How can a small protein grip a surface where hydrophobic side chains lie among charges of both signs? This largely helical site on an ANTAR domain-containing protein from Arthrobacter poses that problem for a 73-residue minibinder. Every structure and outcome here is computed, and none has been confirmed by experiment.

Target sequence: MGNNPDDTNRRGDPDDREDPADPDDAGTLDDDAALERVTERLREVTEKVEHLTMGIETRDVIGQAKGILMERYDLTGEQAFEVLASVSSTSNLKLRQVALDLVMTRTLPGLPEQ

Starting binder: MTKEELKKELIRIYEGRGSSLEAFGMALYDLLYENAPGGYLSDEKEDLIDKLIASFGKDAYKEDMKIIEELVQ

Predicted structure:
């Protein structure tokens, strides 16, 4: 009497054997759909992070370039920014690029190197 | 943000520009990066921002308004 009959076809038992034949079965994890949602969410988050990071990096590199000019030429922050903007205009380079070049090379932008 | 909303924000920054070139330039960069589709600001739009910075204090209102119109496209 102590054994569950395993196989009479008496299925009065509302068993949880999780029938995978129905994709609408709410009792099973929809693994492919869940993976697809997580993957898309990761892509969305990654794009947002890249967006914010690019803005932060631009502000940061301009700030570093300002610091170099302020120290080297005894300028205020406003004056240093004006120098960067002027060099950008005369060199036909983006302001971000002028700042990056100064930070990386410690030289005034617009002086070509081979 | 809609093109009309972006334009209004650009004009607000532009009209406040008399206080500081740095504040003006950085506000333009921040606004455009926050609203850049896909997280990238195109080379063309970066150039337009830099042109507004270069014209600071030069009474180039008509030219600057044309640049703002292009920025919102």

All mutations are in the binder. Each variant is compared with the working design, the best so far.

## Variant 1

Loop residue Ser20 hydrogen-bonds to target Glu78, Met26 in helix 2 lies against target Arg59 and Phe81, and loop residue Ala36 has no stable contact. Is S20D+M26D+A36K likely to make the binder stickier?

Result: No, likely far less sticky, with no reliable pose. Aspartates may repel target Glu78 and suit Phe81 poorly, but the mutations' effects cannot be separated.

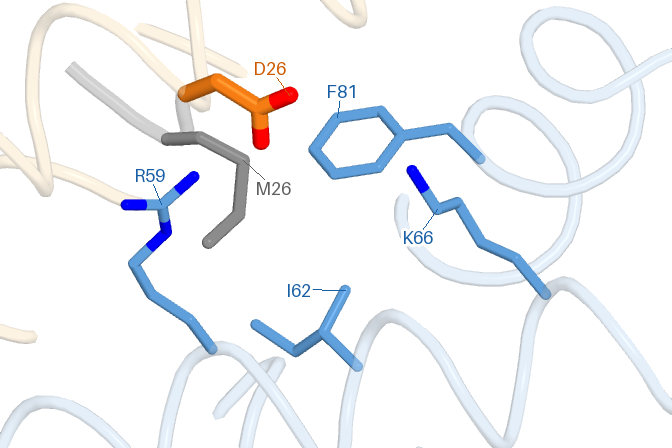
M26D near target Arg59 and Phe81, with the old side chain gray, the new one orange and target residues blue. Here and below, any dashes link polar atoms that lie close in one sampled model; the text goes by what most predictions agree on, which may be fewer bonds.

## Variant 2

Leu21, in helix 2, rests on target Phe81 and Glu82. Would you estimate that L21M improves, impairs or maintains binding?

Result: Likely improves. Met21 keeps both contacts and adds a backbone hydrogen bond to target Glu78. Its flexible, unbranched side chain may let the backbone settle closer. L21M is carried forward.

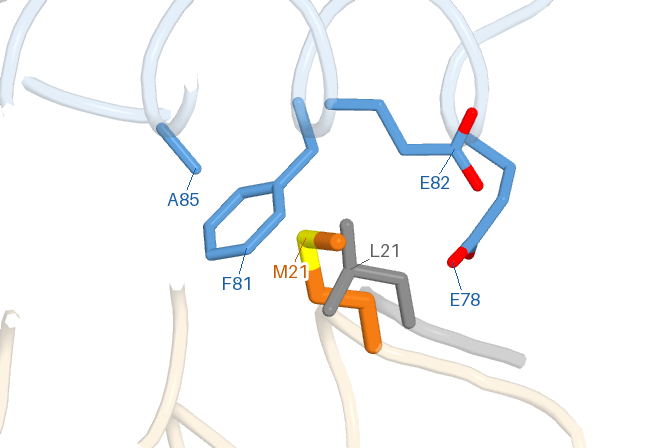
L21M beside target Glu78, Phe81 and Glu82.

## Variant 3

Met26 touches target Arg59 and Phe81. Suppose you might order M26Y: is it predicted to bind better or worse than the working design?

Result: Neither; predicted binding is about the same. Tyr26 keeps both partners and reaches target Ile62, while binder Tyr29 gains contact with target Leu95. The extra contacts bring no evident benefit, so Met26 stays.

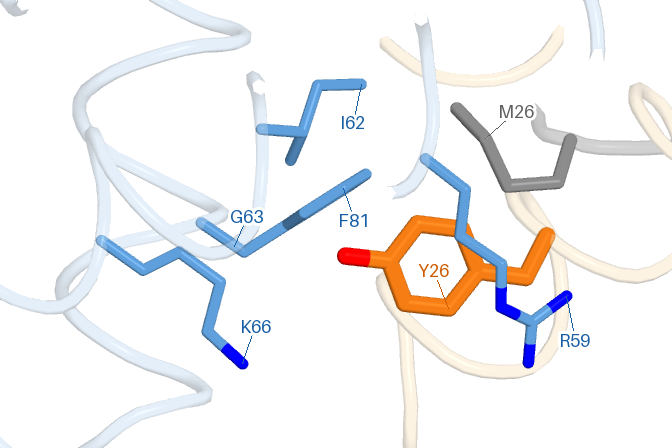
M26Y among target Arg59, Ile62 and Phe81.

## Variant 4

Ala36 has no regular partner, while Ile53 in helix 3 leans on target Phe81. Should A36H+I53F be expected to bind less or more avidly?

Result: Much less avidly, by prediction, and no dependable complex emerges. The larger ring may crowd target Phe81, though binder His36 could also be responsible.

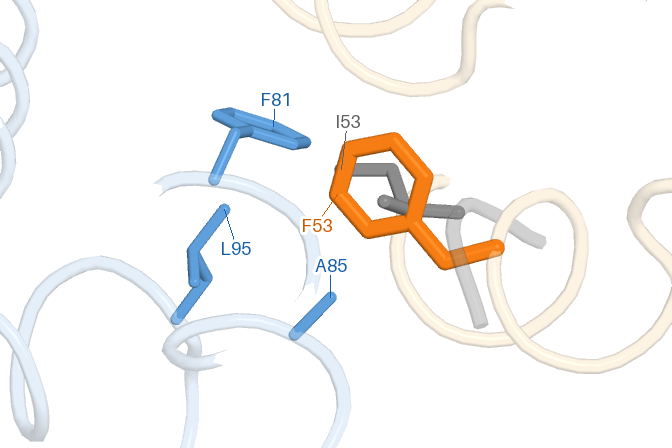
I53F near target Phe81, Ala85 and Leu95.

## Variant 5

Met26 meets target Arg59 and Phe81; loop residue Leu41 makes no lasting contact. Does M26Y+L41I leave predicted binding better or worse?

Result: Neither; modelled binding looks about equal. Tyr26 touches target Arg59 and Ile62, and binder Ile41 finds no consistent partner, which fits a neutral swap. Neither mutation is kept.

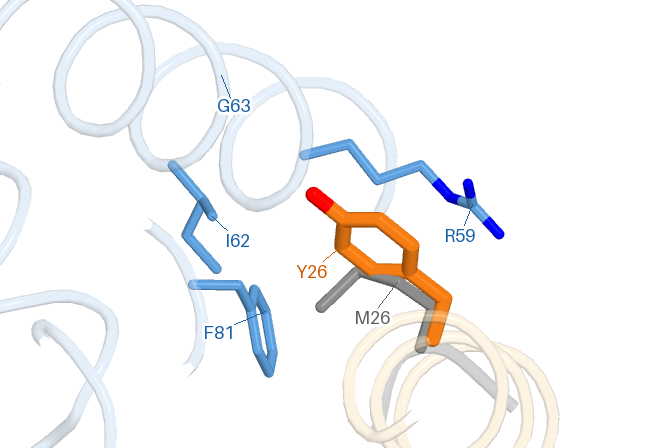
M26Y with target Arg59, Ile62 and Phe81.

## Variant 6

Glu46, in helix 3, lies along target Lys94 and forms a salt bridge with Arg96. Is predicted binding preserved, improved or reduced following E46D?

Result: Greatly reduced, in the model. Asp46 still touches target Lys94 but loses the salt bridge, and binder Tyr33 loses target Gly55. Aspartate has the same charge but is one carbon shorter, so reach appears to matter.

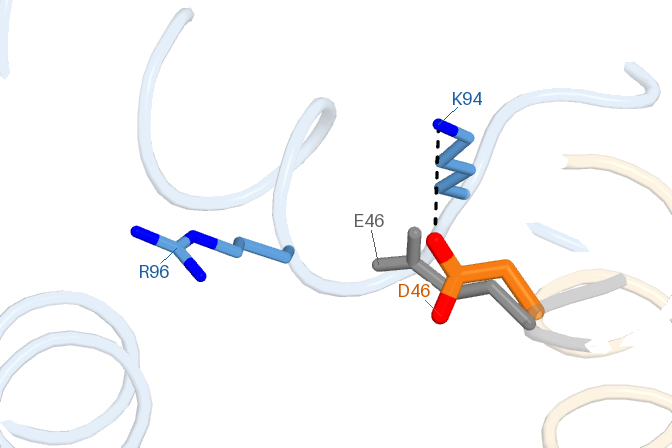
E46D beside target Lys94 and Arg96.

## Variant 7

In helix 2, Glu22 pairs with target Lys66 and touches Phe81, close to the like-charged Glu78. Binder Met26 contacts target Arg59 and Phe81, and binder Tyr29 grazes target Leu95. Is E22I+M26F+Y29L likely to make the binder stickier?

Result: No, likely far less sticky, and its placement becomes uncertain. Losing the Glu22 salt bridge is a plausible cause, but the other mutations may contribute.

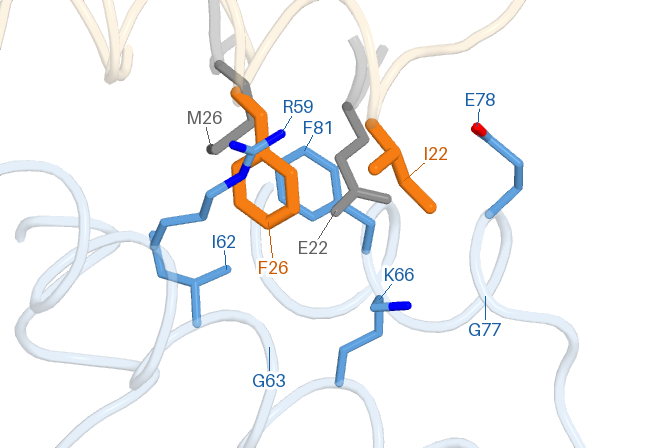
E22I+M26F near target Arg59, Lys66, Glu78 and Phe81.

## Variant 8

Glu22 and Glu46 form salt bridges with target Lys66 and Arg96, respectively. Would you estimate that E22A+E46V improves, impairs or maintains binding?

Result: Likely impairs it severely, leaving no trustworthy pose. Neither nonpolar replacement can pair with a positive charge, so two anchors probably disappear together.

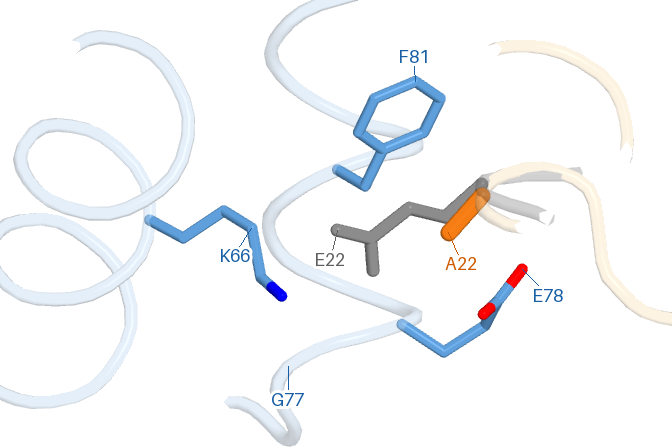
E22A, overlaid on the earlier design's pose, near target Lys66, Glu78 and Phe81.

## Variant 9

In helix 3, Asp43 and Glu46 touch target Lys94, while Asp47 and Glu46 form salt bridges with target Lys94 and Arg96, respectively. Before ordering D43L+E46D+D47Y, would you expect better or worse binding?

Result: Worse; predicted binding drops sharply, with no convincing docking. E46D is already damaging alone, so the cost of removing the two aspartates remains unknown.

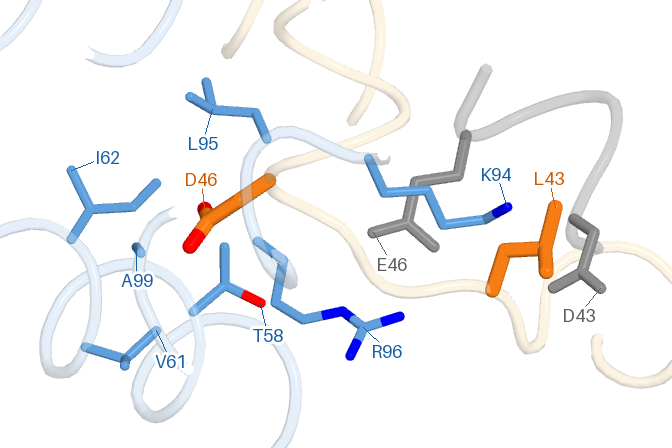
D43L+E46D, overlaid on the earlier design's pose, near target Lys94, Leu95 and Arg96.

## Variant 10

In the loop between helices 2 and 3, Gly38 has no stable contact and Gly39 just brushes target His51. Is G38R+G39T expected to bind less or more avidly?

Result: More avidly, the model suggests. Arg38 lies against target Glu47, while Thr39 has no lasting partner. Binder Glu34 and Asp43 gain backbone hydrogen bonds to target Lys48 and Lys94, respectively. A positive charge plausibly suits this acidic stretch, though neither mutation is tested alone. Both join the working design.

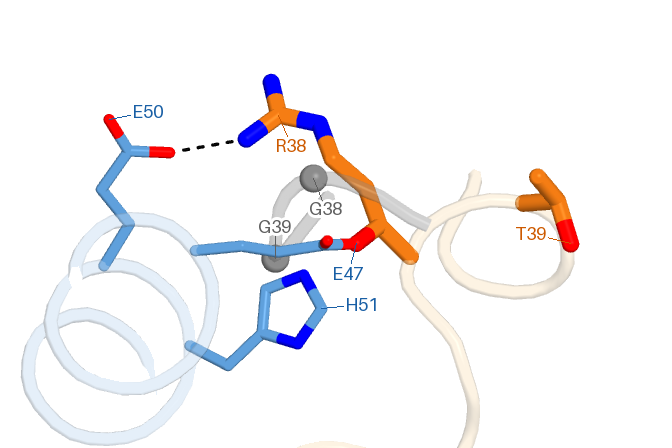
G38R+G39T near target Glu47, Glu50 and His51.

## Variant 11

Met21 contacts target Glu78, Phe81 and Glu82. In the binder's loop, Ala36 skims target His51 and Pro37 has no regular partner. Does M21V+A36T+P37S leave predicted binding better or worse?

Result: Worse, as computed. Thr36 gains a backbone hydrogen bond to target His51, which Ser37 grazes. Val21 keeps its packing but loses the hydrogen bond to target Glu78. Binder Asp43 also loses its hydrogen bond to target Lys94, and Ile53 its contact with target Phe81. Short, branched valine may fit poorly, although the loop mutations could share the blame.

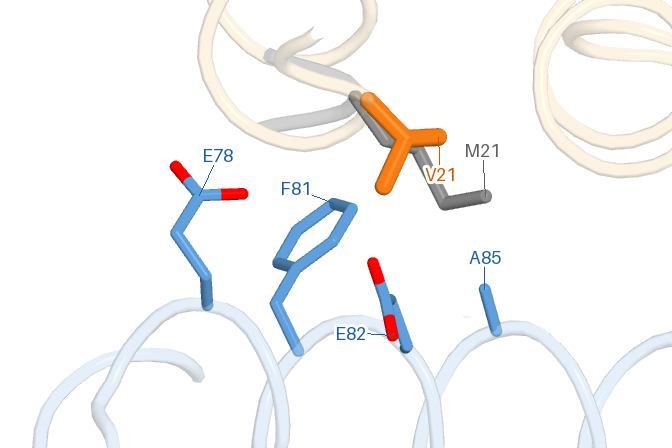
M21V beside target Glu78, Phe81 and Glu82.

## Variant 12

Met26 now touches target Arg59, Ile62 and Phe81. Binder Glu34, in helix 2, rests on target Leu52 and makes a backbone hydrogen bond to Lys48. Is predicted binding preserved, improved or reduced following M26Y+E34H?

Result: Roughly preserved, by prediction. Tyr26 retains only target Arg59, and His34 only target Leu52. The lost contacts do not explain the tie, and the working design is unchanged.

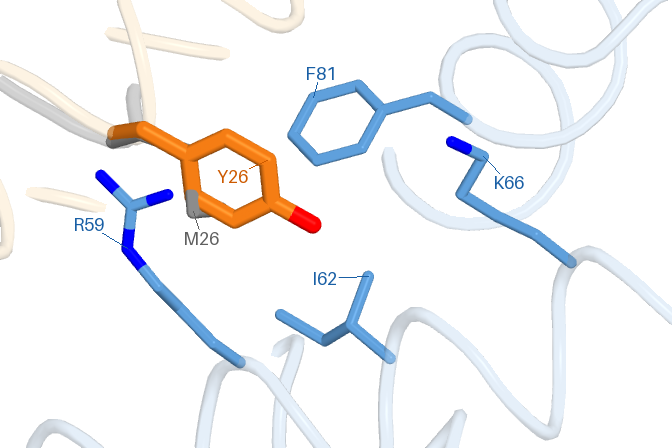
M26Y near target Arg59, Ile62 and Phe81.

## Variant 13

Met26 again meets target Arg59, Ile62 and Phe81, Glu34 meets target Lys48 and Leu52, and loop residue Thr39 lacks a stable partner. Is M26Y+E34H+T39G likely to make the binder stickier?

Result: Yes, likely stickier. Tyr26 touches target Arg59 and Phe81, His34 keeps target Leu52, and Gly39 makes a backbone hydrogen bond to target Glu47. Binder Arg38 adds a salt bridge to target Glu40 and contact with Glu44. Binder Glu46 gains packing against target Arg96, though Asp43 loses its hydrogen bond to target Lys94.

Only T39G distinguishes this from variant 12, so it earns the credit in this background. Glycine's flexibility probably helps the loop present Arg38. All three mutations are kept.

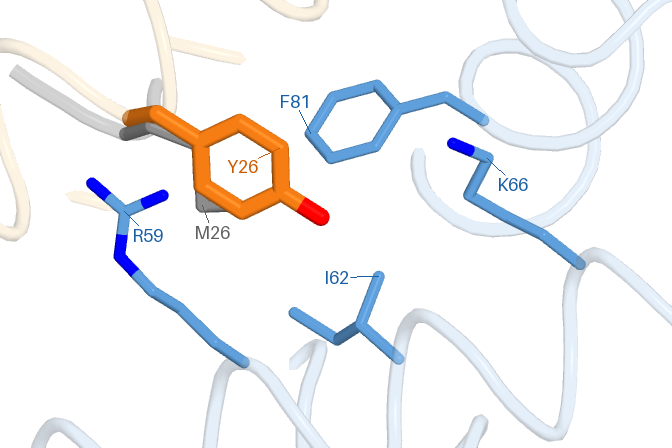
M26Y beside target Arg59, Ile62 and Phe81.

## Variant 14

Glu22 pairs with target Lys66, touches Phe81 and makes a backbone hydrogen bond to Glu78. Binder Tyr29 rests on target Leu95. Would you estimate that E22I+Y29F improves, impairs or maintains binding?

Result: Likely impairs it greatly; the binder cannot be placed reliably. Every variant replacing Glu22 fares badly, suggesting that its salt bridge matters, but none changes it alone.

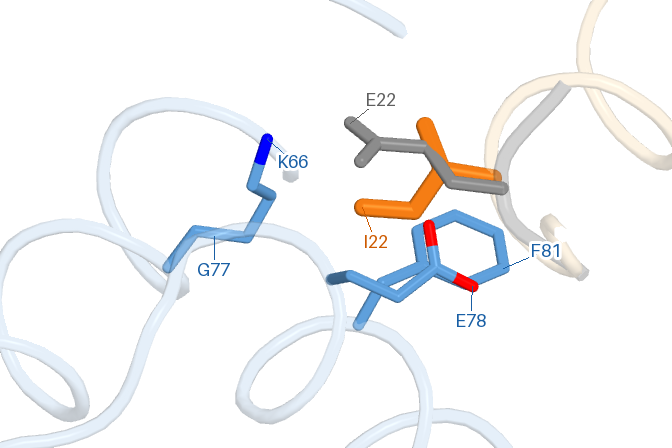
E22I, overlaid on the earlier design's pose, near target Lys66, Glu78 and Phe81.

## Variant 15

Tyr29 contacts target Leu95, while Glu46 lies against target Lys94 and Arg96, pairing with the latter's charge. If you order Y29I+E46H, should you expect better or worse binding?

Result: Worse; predicted binding drops. Ile29 only brushes target Thr58 and Ile62, and His46 keeps target Lys94 but loses Arg96. These losses probably outweigh binder Tyr26's added contact with target Ile62, though each mutation's share is unclear.

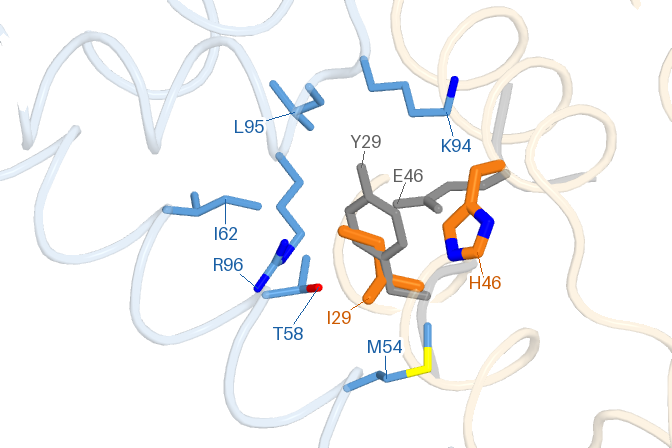
Y29I+E46H among target Thr58, Ile62, Lys94, Leu95 and Arg96.

## Variant 16

Arg38 forms salt bridges with target Glu40 and Glu47 and touches Glu44. Binder Gly39 makes a backbone hydrogen bond to target Glu47. Is R38Y+G39M expected to bind less or more avidly?

Result: Less avidly, in the prediction. Neither new residue holds a contact, and binder Tyr29 and Glu46 lose packing against target Leu95 and Arg96, respectively. Removing both charge and flexibility probably disengages the loop.

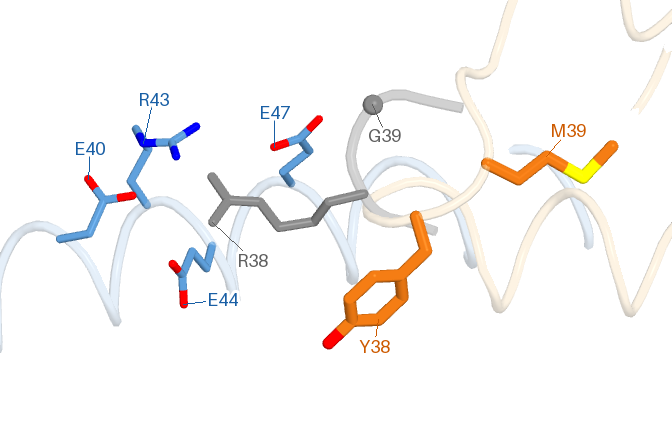
R38Y+G39M near target Glu40, Glu44 and Glu47.

## What the predictions favor

The best design is variant 13, carrying L21M+M26Y+E34H+G38R relative to the start. It is predicted to bind far better than the starting binder, through a confidently modelled interface.

Final binder: MTKEELKKELIRIYEGRGSSMEAFGYALYDLLYHNAPRGYLSDEKEDLIDKLIASFGKDAYKEDMKIIEELVQ

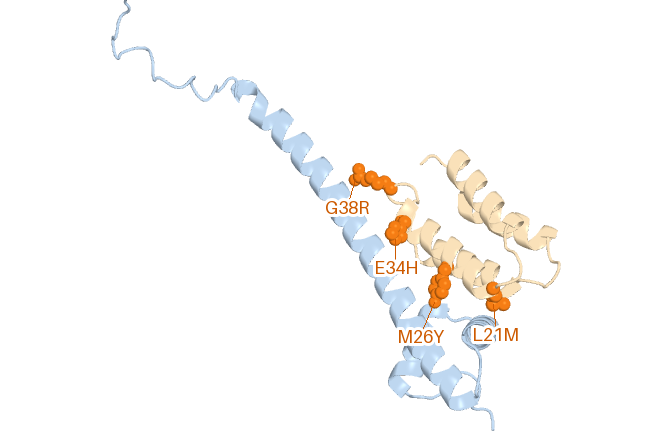
The final complex, with the target pale blue, the binder pale orange and side chains that differ from the start as orange spheres.

The predictions favor acidic residues facing the target's positive charges: binder Glu22, Asp30, Glu46 and Asp47 pair with target Lys66, Arg59, Arg96 and Lys94, respectively. The evidence is clearest at position 46, where glutamate's length appears necessary. Opposite the target's acidic Glu40, Glu44 and Glu47, they favor binder Arg38 followed by a flexible Gly39.

Hydrophobic packing completes the modelled interface. Binder Met21 and Ile53 cover target Phe81, Tyr29 meets target Leu95, and Tyr33 lies across target Met54, Gly55 and Thr58. Binder position 26 accepts methionine or tyrosine about equally.

The predictions argue against shortening binder Glu46. With less certainty, because the mutations come in combinations, they also disfavor a nonpolar residue at 22, valine at 21, aspartate at 26, phenylalanine at 53 and bulky neutral residues at 38 and 39.